Mutating a nanobody against bacterial ribonuclease H

A lone tryptophan stands out among the residues of a largely helical, alanine-rich site on bacterial ribonuclease H, the enzyme that cuts the RNA strand of RNA-DNA hybrids. The binder modelled against this site is a nanobody.

Target sequence: MKSVKLFSDGSCLGNPGAGGWAYILQYGDAIKKASGAEAMTTNNQMELTAAIMGLSALKQPCRVELFTDSEYVVKAISSWLAKWVATDFKGKKNADLWRRYLAAAAPHEIKASWVKGHAGHPQNEECDAMARAAAEAIKG

Starting nanobody: EVQLVESGGGLVQPGRSLTLSCAASGFAFRRAFSGWYRQAPGKQRELVAAIVGGSEAYADSVKGRFTISRDNAKNSIYLQMNSLRPEDTALYYCAAYDFATQKDYWGQGTQVTVSS

Predicted complex (target, then binder):
Amino acid sequence: MKSVKLFSDGSCLGNPGAGGWAYILQYGDAIKKASGAEAMTTNNQMELTAAIMGLSALKQPCRVELFTDSEYVVKAISSWLAKWVATDFKGKKNADLWRRYLAAAAPHEIKASWVKGHAGHPQNEECDAMARAAAEAIKG
Amino acid sequence: EVQLVESGGGLVQPGRSLTLSCAASGFAFRRAFSGWYRQAPGKQRELVAAIVGGSEAYADSVKGRFTISRDNAKNSIYLQMNSLRPEDTALYYCAAYDFATQKDYWGQGTQVTVSS
């Protein structure tokens, strides 16, 4: 099973508002990057979408280390998600996106790692820039 | 055909430990939301413990005493039950939701009886 690093970030110009997502996948020297935008979305939705899109780009089961500055995404993956699924997401936002995450993540082994802001992490800084650019482009 | 087969139930004294096992065929636990439910006589079935990816959940009544685990190589999940109490007496079911097929699966259950 290949070990890959997935860097993800989401950005939203309003909350709600125009938003963008971006990821960087890294396997040795191989790098894949992508971004996209949503006209009306939230910060948490874009952070989660970035992770979903990155995982969906994998063509085989992988051991994935996910790096994000979203405490929401990290805490859900590491702690909250089992209970949310067990209660059919009663009282929780973003149930449909989390179900998409679970489907995209299912073939893989995921370890989520929280990255503090822009503290010298070039891949997360690049994801932030890509996500913000995508959000600004869709805004007009 | 998907089958979930529970084992490890029995009669035990209060304060003792028991391990339940659930082996699956026809799907993979690594891809699933899975867990243990129990039903005592006259009561509704309730969640005991669940696992998906690296996330675990426990009913408040068993937190700190029971531990769920998954062994992907054996395609099995386990429930380690420590410090058993009479109120843990129930029929314990293994259950899974397979994200690949979007179907729920249930075992037939294994009885745990905690009594002096």

Every structure and outcome here comes from computation, and none reflects a measured affinity. Residues are numbered sequentially along each chain, without an antibody numbering scheme. Each step mutates the best design so far, whose binding loops are called CDR1, CDR2 and CDR3.

1. Problem: What follows from mutating the binder's arginine 30 to tyrosine in CDR1 and serine 55 to aspartate in CDR2? Solution: The pair is predicted to diminish binding greatly, so the starting design stays. Binder Ser55 originally hydrogen-bonds to the backbone of target Ser79, Leu81 and Ala82, while Arg30 grazes target Ala106 and Pro107. The mutant cannot be placed reliably. A charged aspartate may suit that backbone poorly, though the two mutations cannot be judged separately.

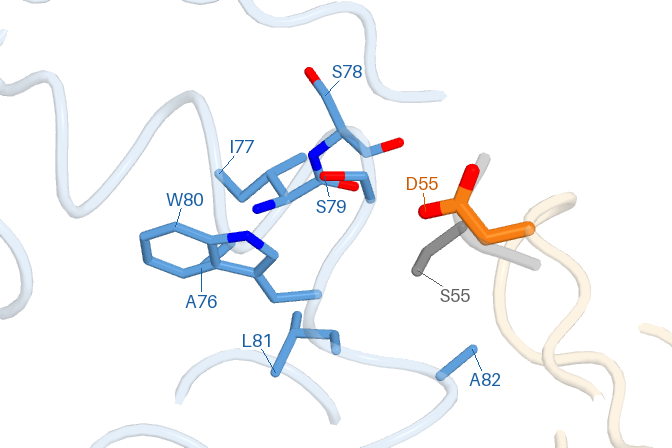
Serine 55 to aspartate, with the old side chain in gray, the new one in orange and target residues Ala76 to Ala82 in blue. In every panel, a dashed line is a polar contact in that particular model; only those that persist from model to model count as bonds in the text.

2. Problem: How does arginine 31 to isoleucine, in CDR1, fare? Solution: It is predicted to be deleterious and is dropped. Binder Arg31 rests against target Ala106, and isoleucine also reaches Pro107. Meanwhile, binder Phe33 loses its contact with target Ala82, which may outweigh the gain.

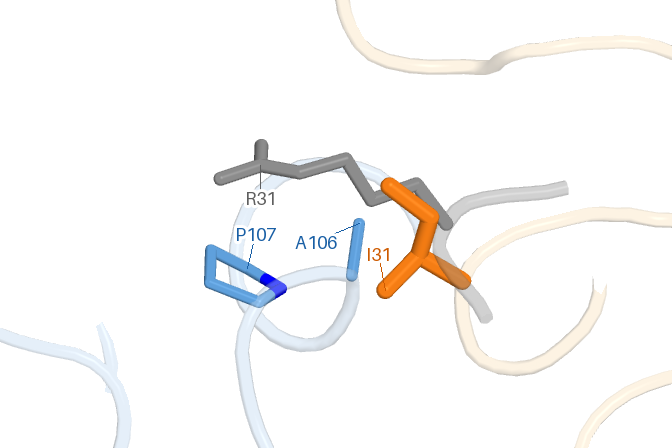
Arginine 31 to isoleucine beside target Ala106 and Pro107.

3. Problem: What if CDR2 takes both glycine 54 to methionine and serine 55 to aspartate? Solution: Predicted binding falls sharply, and neither is kept. Binder Gly54 only brushes target Ile77 and Ser78, whereas Ser55 supplies backbone hydrogen bonds. No dependable pose emerges for the mutant. Aspartate, shared with step 1, is the likelier cause, but methionine may contribute.

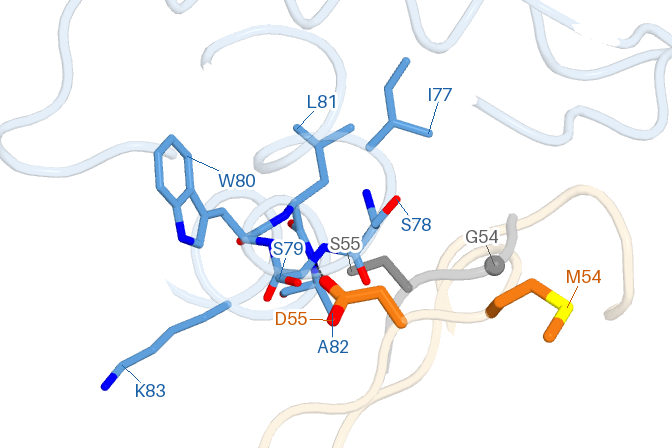
Glycine 54 to methionine and serine 55 to aspartate near target residues Ile77 to Lys83.

4. Problem: In CDR3, what is the effect of phenylalanine 99 to leucine? Solution: The mutation is predicted to be strongly deleterious and is discarded. Binder Phe99 lies against target Leu102, and with leucine in its place the complex becomes uncertain. Hydrophobicity alone seems insufficient, so the ring's reach or flat face may matter.

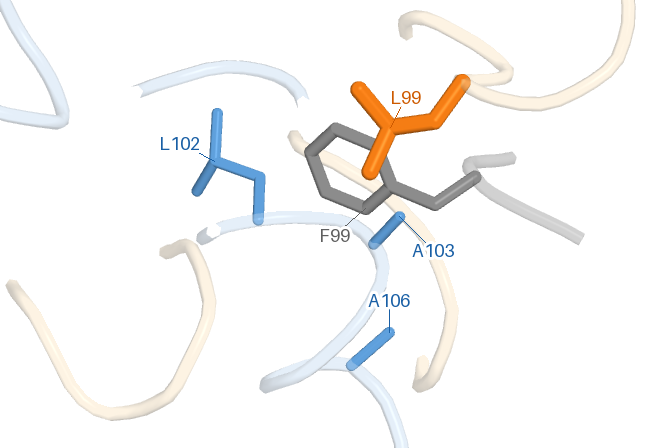
Phenylalanine 99 to leucine with target Leu102, Ala103 and Ala106.

5. Problem: What does arginine 31 to histidine do? Solution: It is predicted to boost binding, and His31 joins the best design so far. Histidine keeps arginine's contact with target Ala106 and adds Pro107. Isoleucine reaches both too, so the advantage may lie in fitting a flat ring there without disturbing binder Phe33.

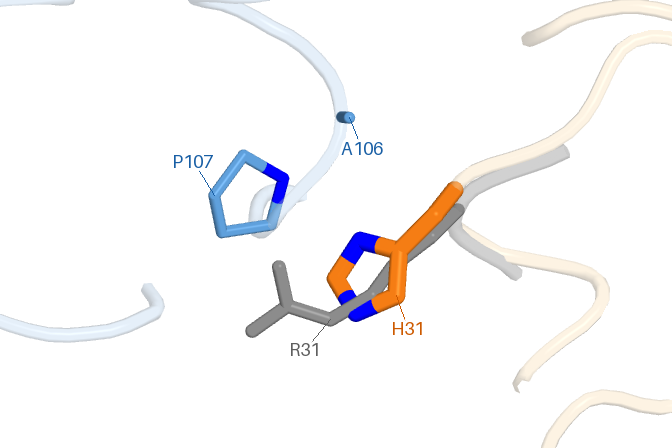
Arginine 31 to histidine beside target Ala106 and Pro107.

6. Problem: How does the design respond to glutamate 56 to isoleucine in CDR2? Solution: The change is predicted to be beneficial and is carried forward. Both side chains merely skim target Ser79 and Ala82, so these contacts do not explain the gain.

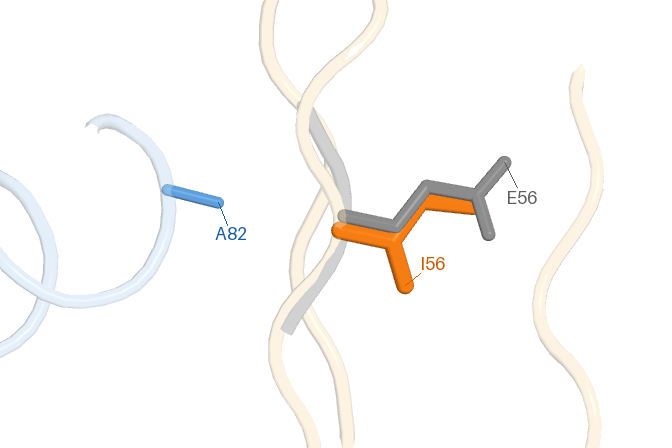
Glutamate 56 to isoleucine near target Ala82.

7. Problem: With Ile56 in the binder, what comes of reverting histidine 31 to arginine? Solution: The reversal is predicted to diminish binding, so histidine stays. In the best design so far, His31 touches target Ala106 and Pro107 and now also hydrogen-bonds to the Ala106 backbone. Arginine retains only the packing against Ala106, which again suggests that histidine fits more closely.

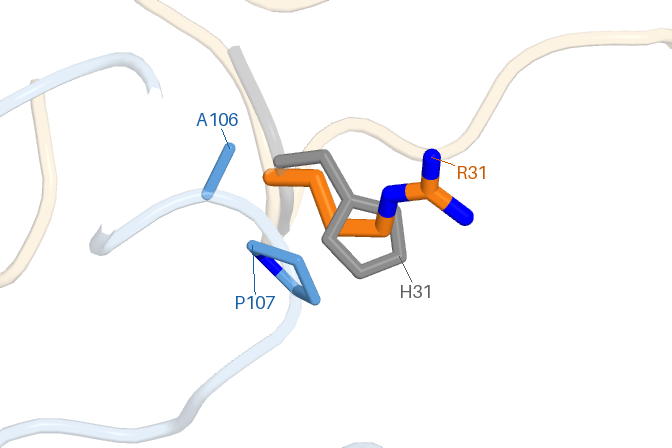
Histidine 31 to arginine beside target Ala106 and Pro107.

8. Problem: What results from pairing histidine 31 to glutamine with serine 55 to valine? Solution: Together they are predicted to be highly deleterious, and both are set aside. The original side chains each hydrogen-bond to the target backbone, in separate patches, and the mutant has no trustworthy placement. Valine lacks serine's hydroxyl and glutamine lacks histidine's ring, so either could contribute.

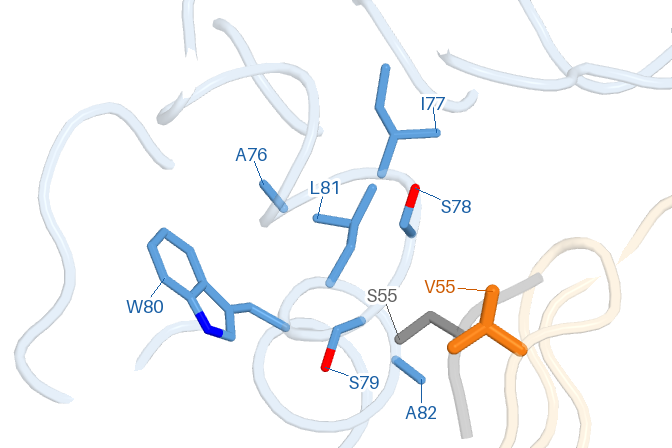
Serine 55 to valine with target residues Ala76 to Ala82.

9. Problem: What does serine 55 to isoleucine do by itself? Solution: It is predicted to diminish binding severely, and serine is retained. Binder Ser55 nestles against target Ser79, Leu81 and Ala82 while bonding to their backbone, whereas the isoleucine variant finds no convincing pose. This single mutation shows that the position matters in the model, probably because a small hydroxyl can approach the backbone closely.

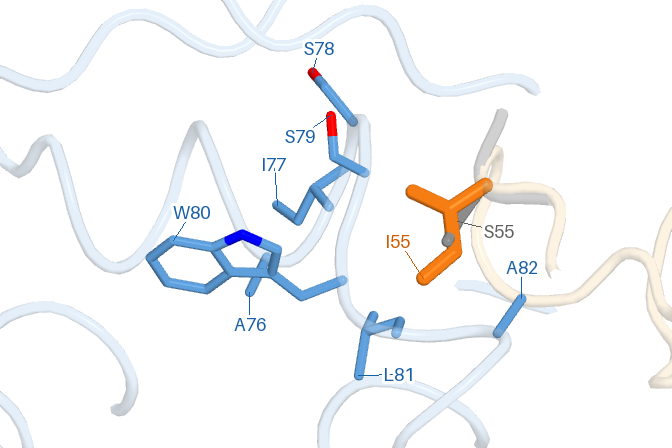
Serine 55 to isoleucine, laid onto the earlier design's pose, with target residues Ala76 to Ala82.

10. Problem: How does phenylalanine 99 to serine turn out? Solution: A large loss of binding is predicted, so binder Phe99 remains. The mutation removes the ring that covers target Leu102, and the binder's position becomes unreliable. Taken with step 4, this suggests a need for a large, probably aromatic side chain.

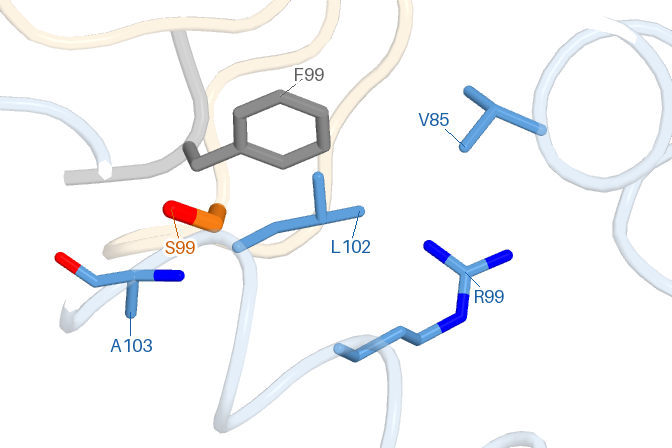
Phenylalanine 99 to serine in the binder, with target Val85, Leu102 and Ala103.

11. Problem: What is the consequence of arginine 30 to lysine? Solution: Lysine is predicted to be deleterious and is not adopted. Binder Arg30 lightly touches target Ala106, while lysine makes no lasting contact. Elsewhere, binder Phe99 gains packing with target Val85, and binder Ser55 loses packing with target Leu81. Since the charge is unchanged, arginine's length or broader hydrogen-bonding tip may be what counts.

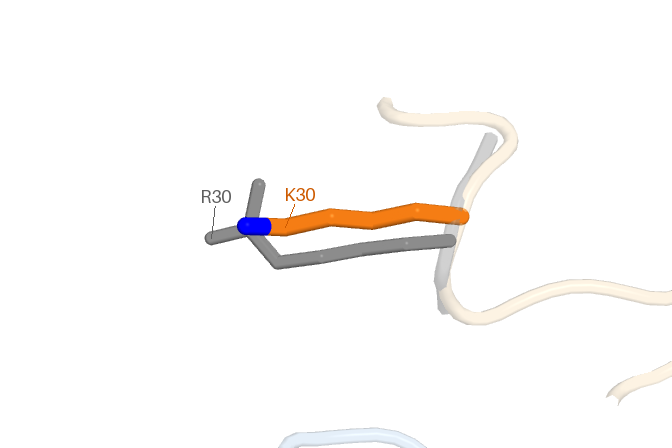
Arginine 30 to lysine, with no target residue close enough to draw.

12. Problem: What happens with glycine 54 to isoleucine? Solution: This mutation is predicted to boost binding and is kept. Where glycine hardly meets target Ile77 and Ser78, isoleucine settles against Ser78. Its side chain plausibly fills space left empty beside binder Ser55.

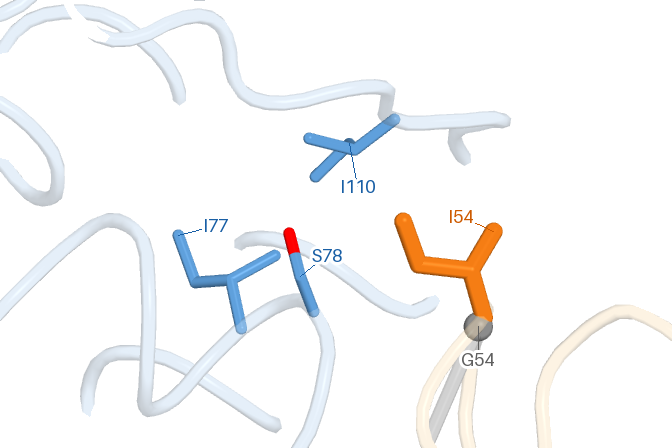
Glycine 54 to isoleucine with target Ile77, Ser78 and Ile110.

13. Problem: Next to the binder's new Ile54, how does serine 55 to methionine fare? Solution: Binding is predicted to diminish greatly, leaving the best design so far unchanged. Serine's hydrogen bonds and packing at target Ser79, Leu81 and Ala82 give way to an uncertain pose. Flexible methionine fares poorly just as branched isoleucine does, which points to excess size or the missing hydroxyl.

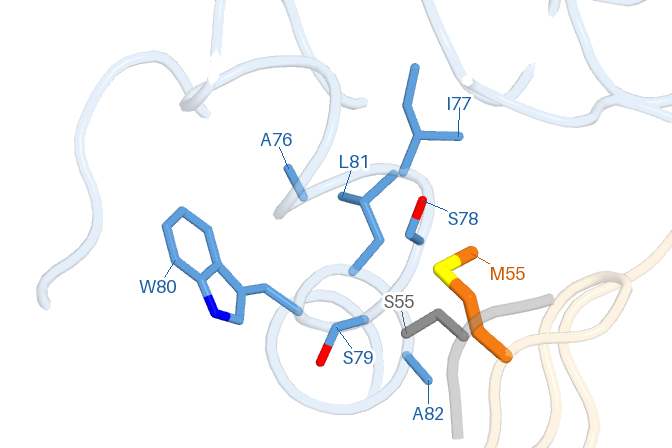
Serine 55 to methionine with target residues Ala76 to Ala82.

14. Problem: What do alanine 28 to isoleucine and phenylalanine 29 to leucine do together in CDR1? Solution: The pair is predicted to be beneficial, and both are carried forward. Neither position holds a steady target contact before or after, and binder His31 even loses its hydrogen bond to target Ala106. The contacts leave the gain unexplained. A shift in loop shape is possible, but neither mutation can be credited alone.

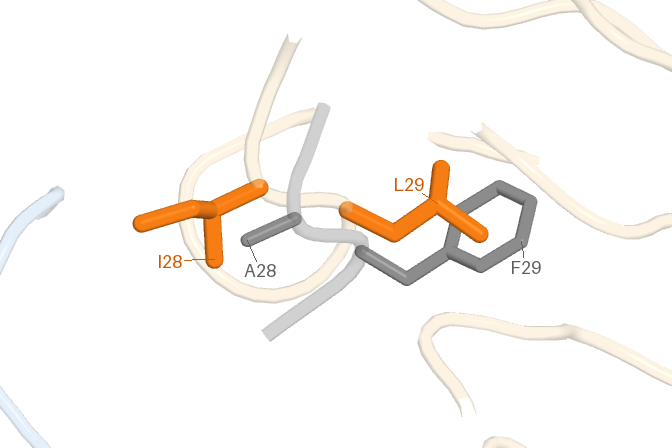
Alanine 28 to isoleucine and phenylalanine 29 to leucine, with no target residue near enough to draw.

15. Problem: What is the outcome of phenylalanine 33 to serine, in CDR1, combined with serine 55 to valine? Solution: The combination is predicted to be strongly deleterious and is rejected. Binder Phe33 leans on target Val85 and Ala86, about a helical turn beyond the backbone held by Ser55. With both replaced, no reliable complex emerges. Other Ser55 substitutions are enough to cause such a drop, so the cost of losing Phe33 is unknown.

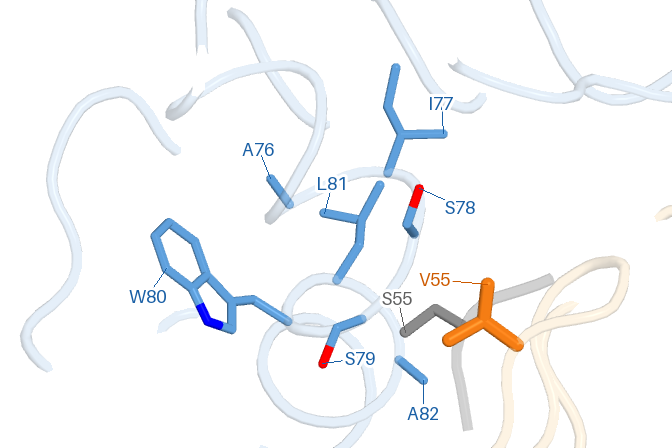
Serine 55 to valine beside target residues Ala76 to Ala82.

The best design overall comes from step 14 and is predicted to bind far better than the start, with a confidently modelled interface. It carries Ile28, Leu29, His31, Ile54 and Ile56.

Final nanobody: EVQLVESGGGLVQPGRSLTLSCAASGFILRHAFSGWYRQAPGKQRELVAAIVGISIAYADSVKGRFTISRDNAKNSIYLQMNSLRPEDTALYYCAAYDFATQKDYWGQGTQVTVSS

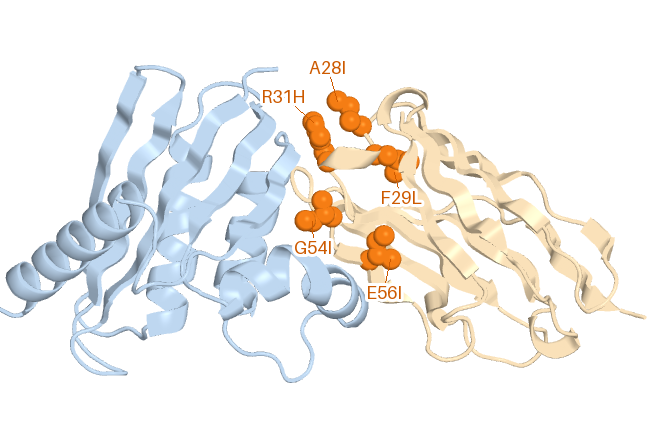
The whole final complex, with the target in pale blue, the binder in pale orange and side chains that differ from the start as orange spheres.

Against this target, the predictions favor a small hydroxyl at binder position 55, where serine bonds to the backbone of target Ser79, Leu81 and Ala82, and an aromatic ring at binder position 99 against target Leu102. They also favor histidine at position 31 against target Ala106 and Pro107, isoleucine at 54 against target Ser78, and arginine at 30, which hydrogen-bonds to the target's Pro107 backbone in the final model.

Nonpolar binder residues complete the interface, although none is tested alone: Phe33 meets target Val85 and Ala86, framework Leu47 meets Ala86, Val52 meets Leu81 and Ala82, and Ala57 meets Ala82 and Lys83. Binder Ile56 and the pairing of Ile28 with Leu29 are favored despite little or no direct contact. The predictions argue against lysine at 30 and isoleucine or arginine at 31, and most strongly against a bulky replacement for Ser55 or a smaller, nonaromatic one for Phe99.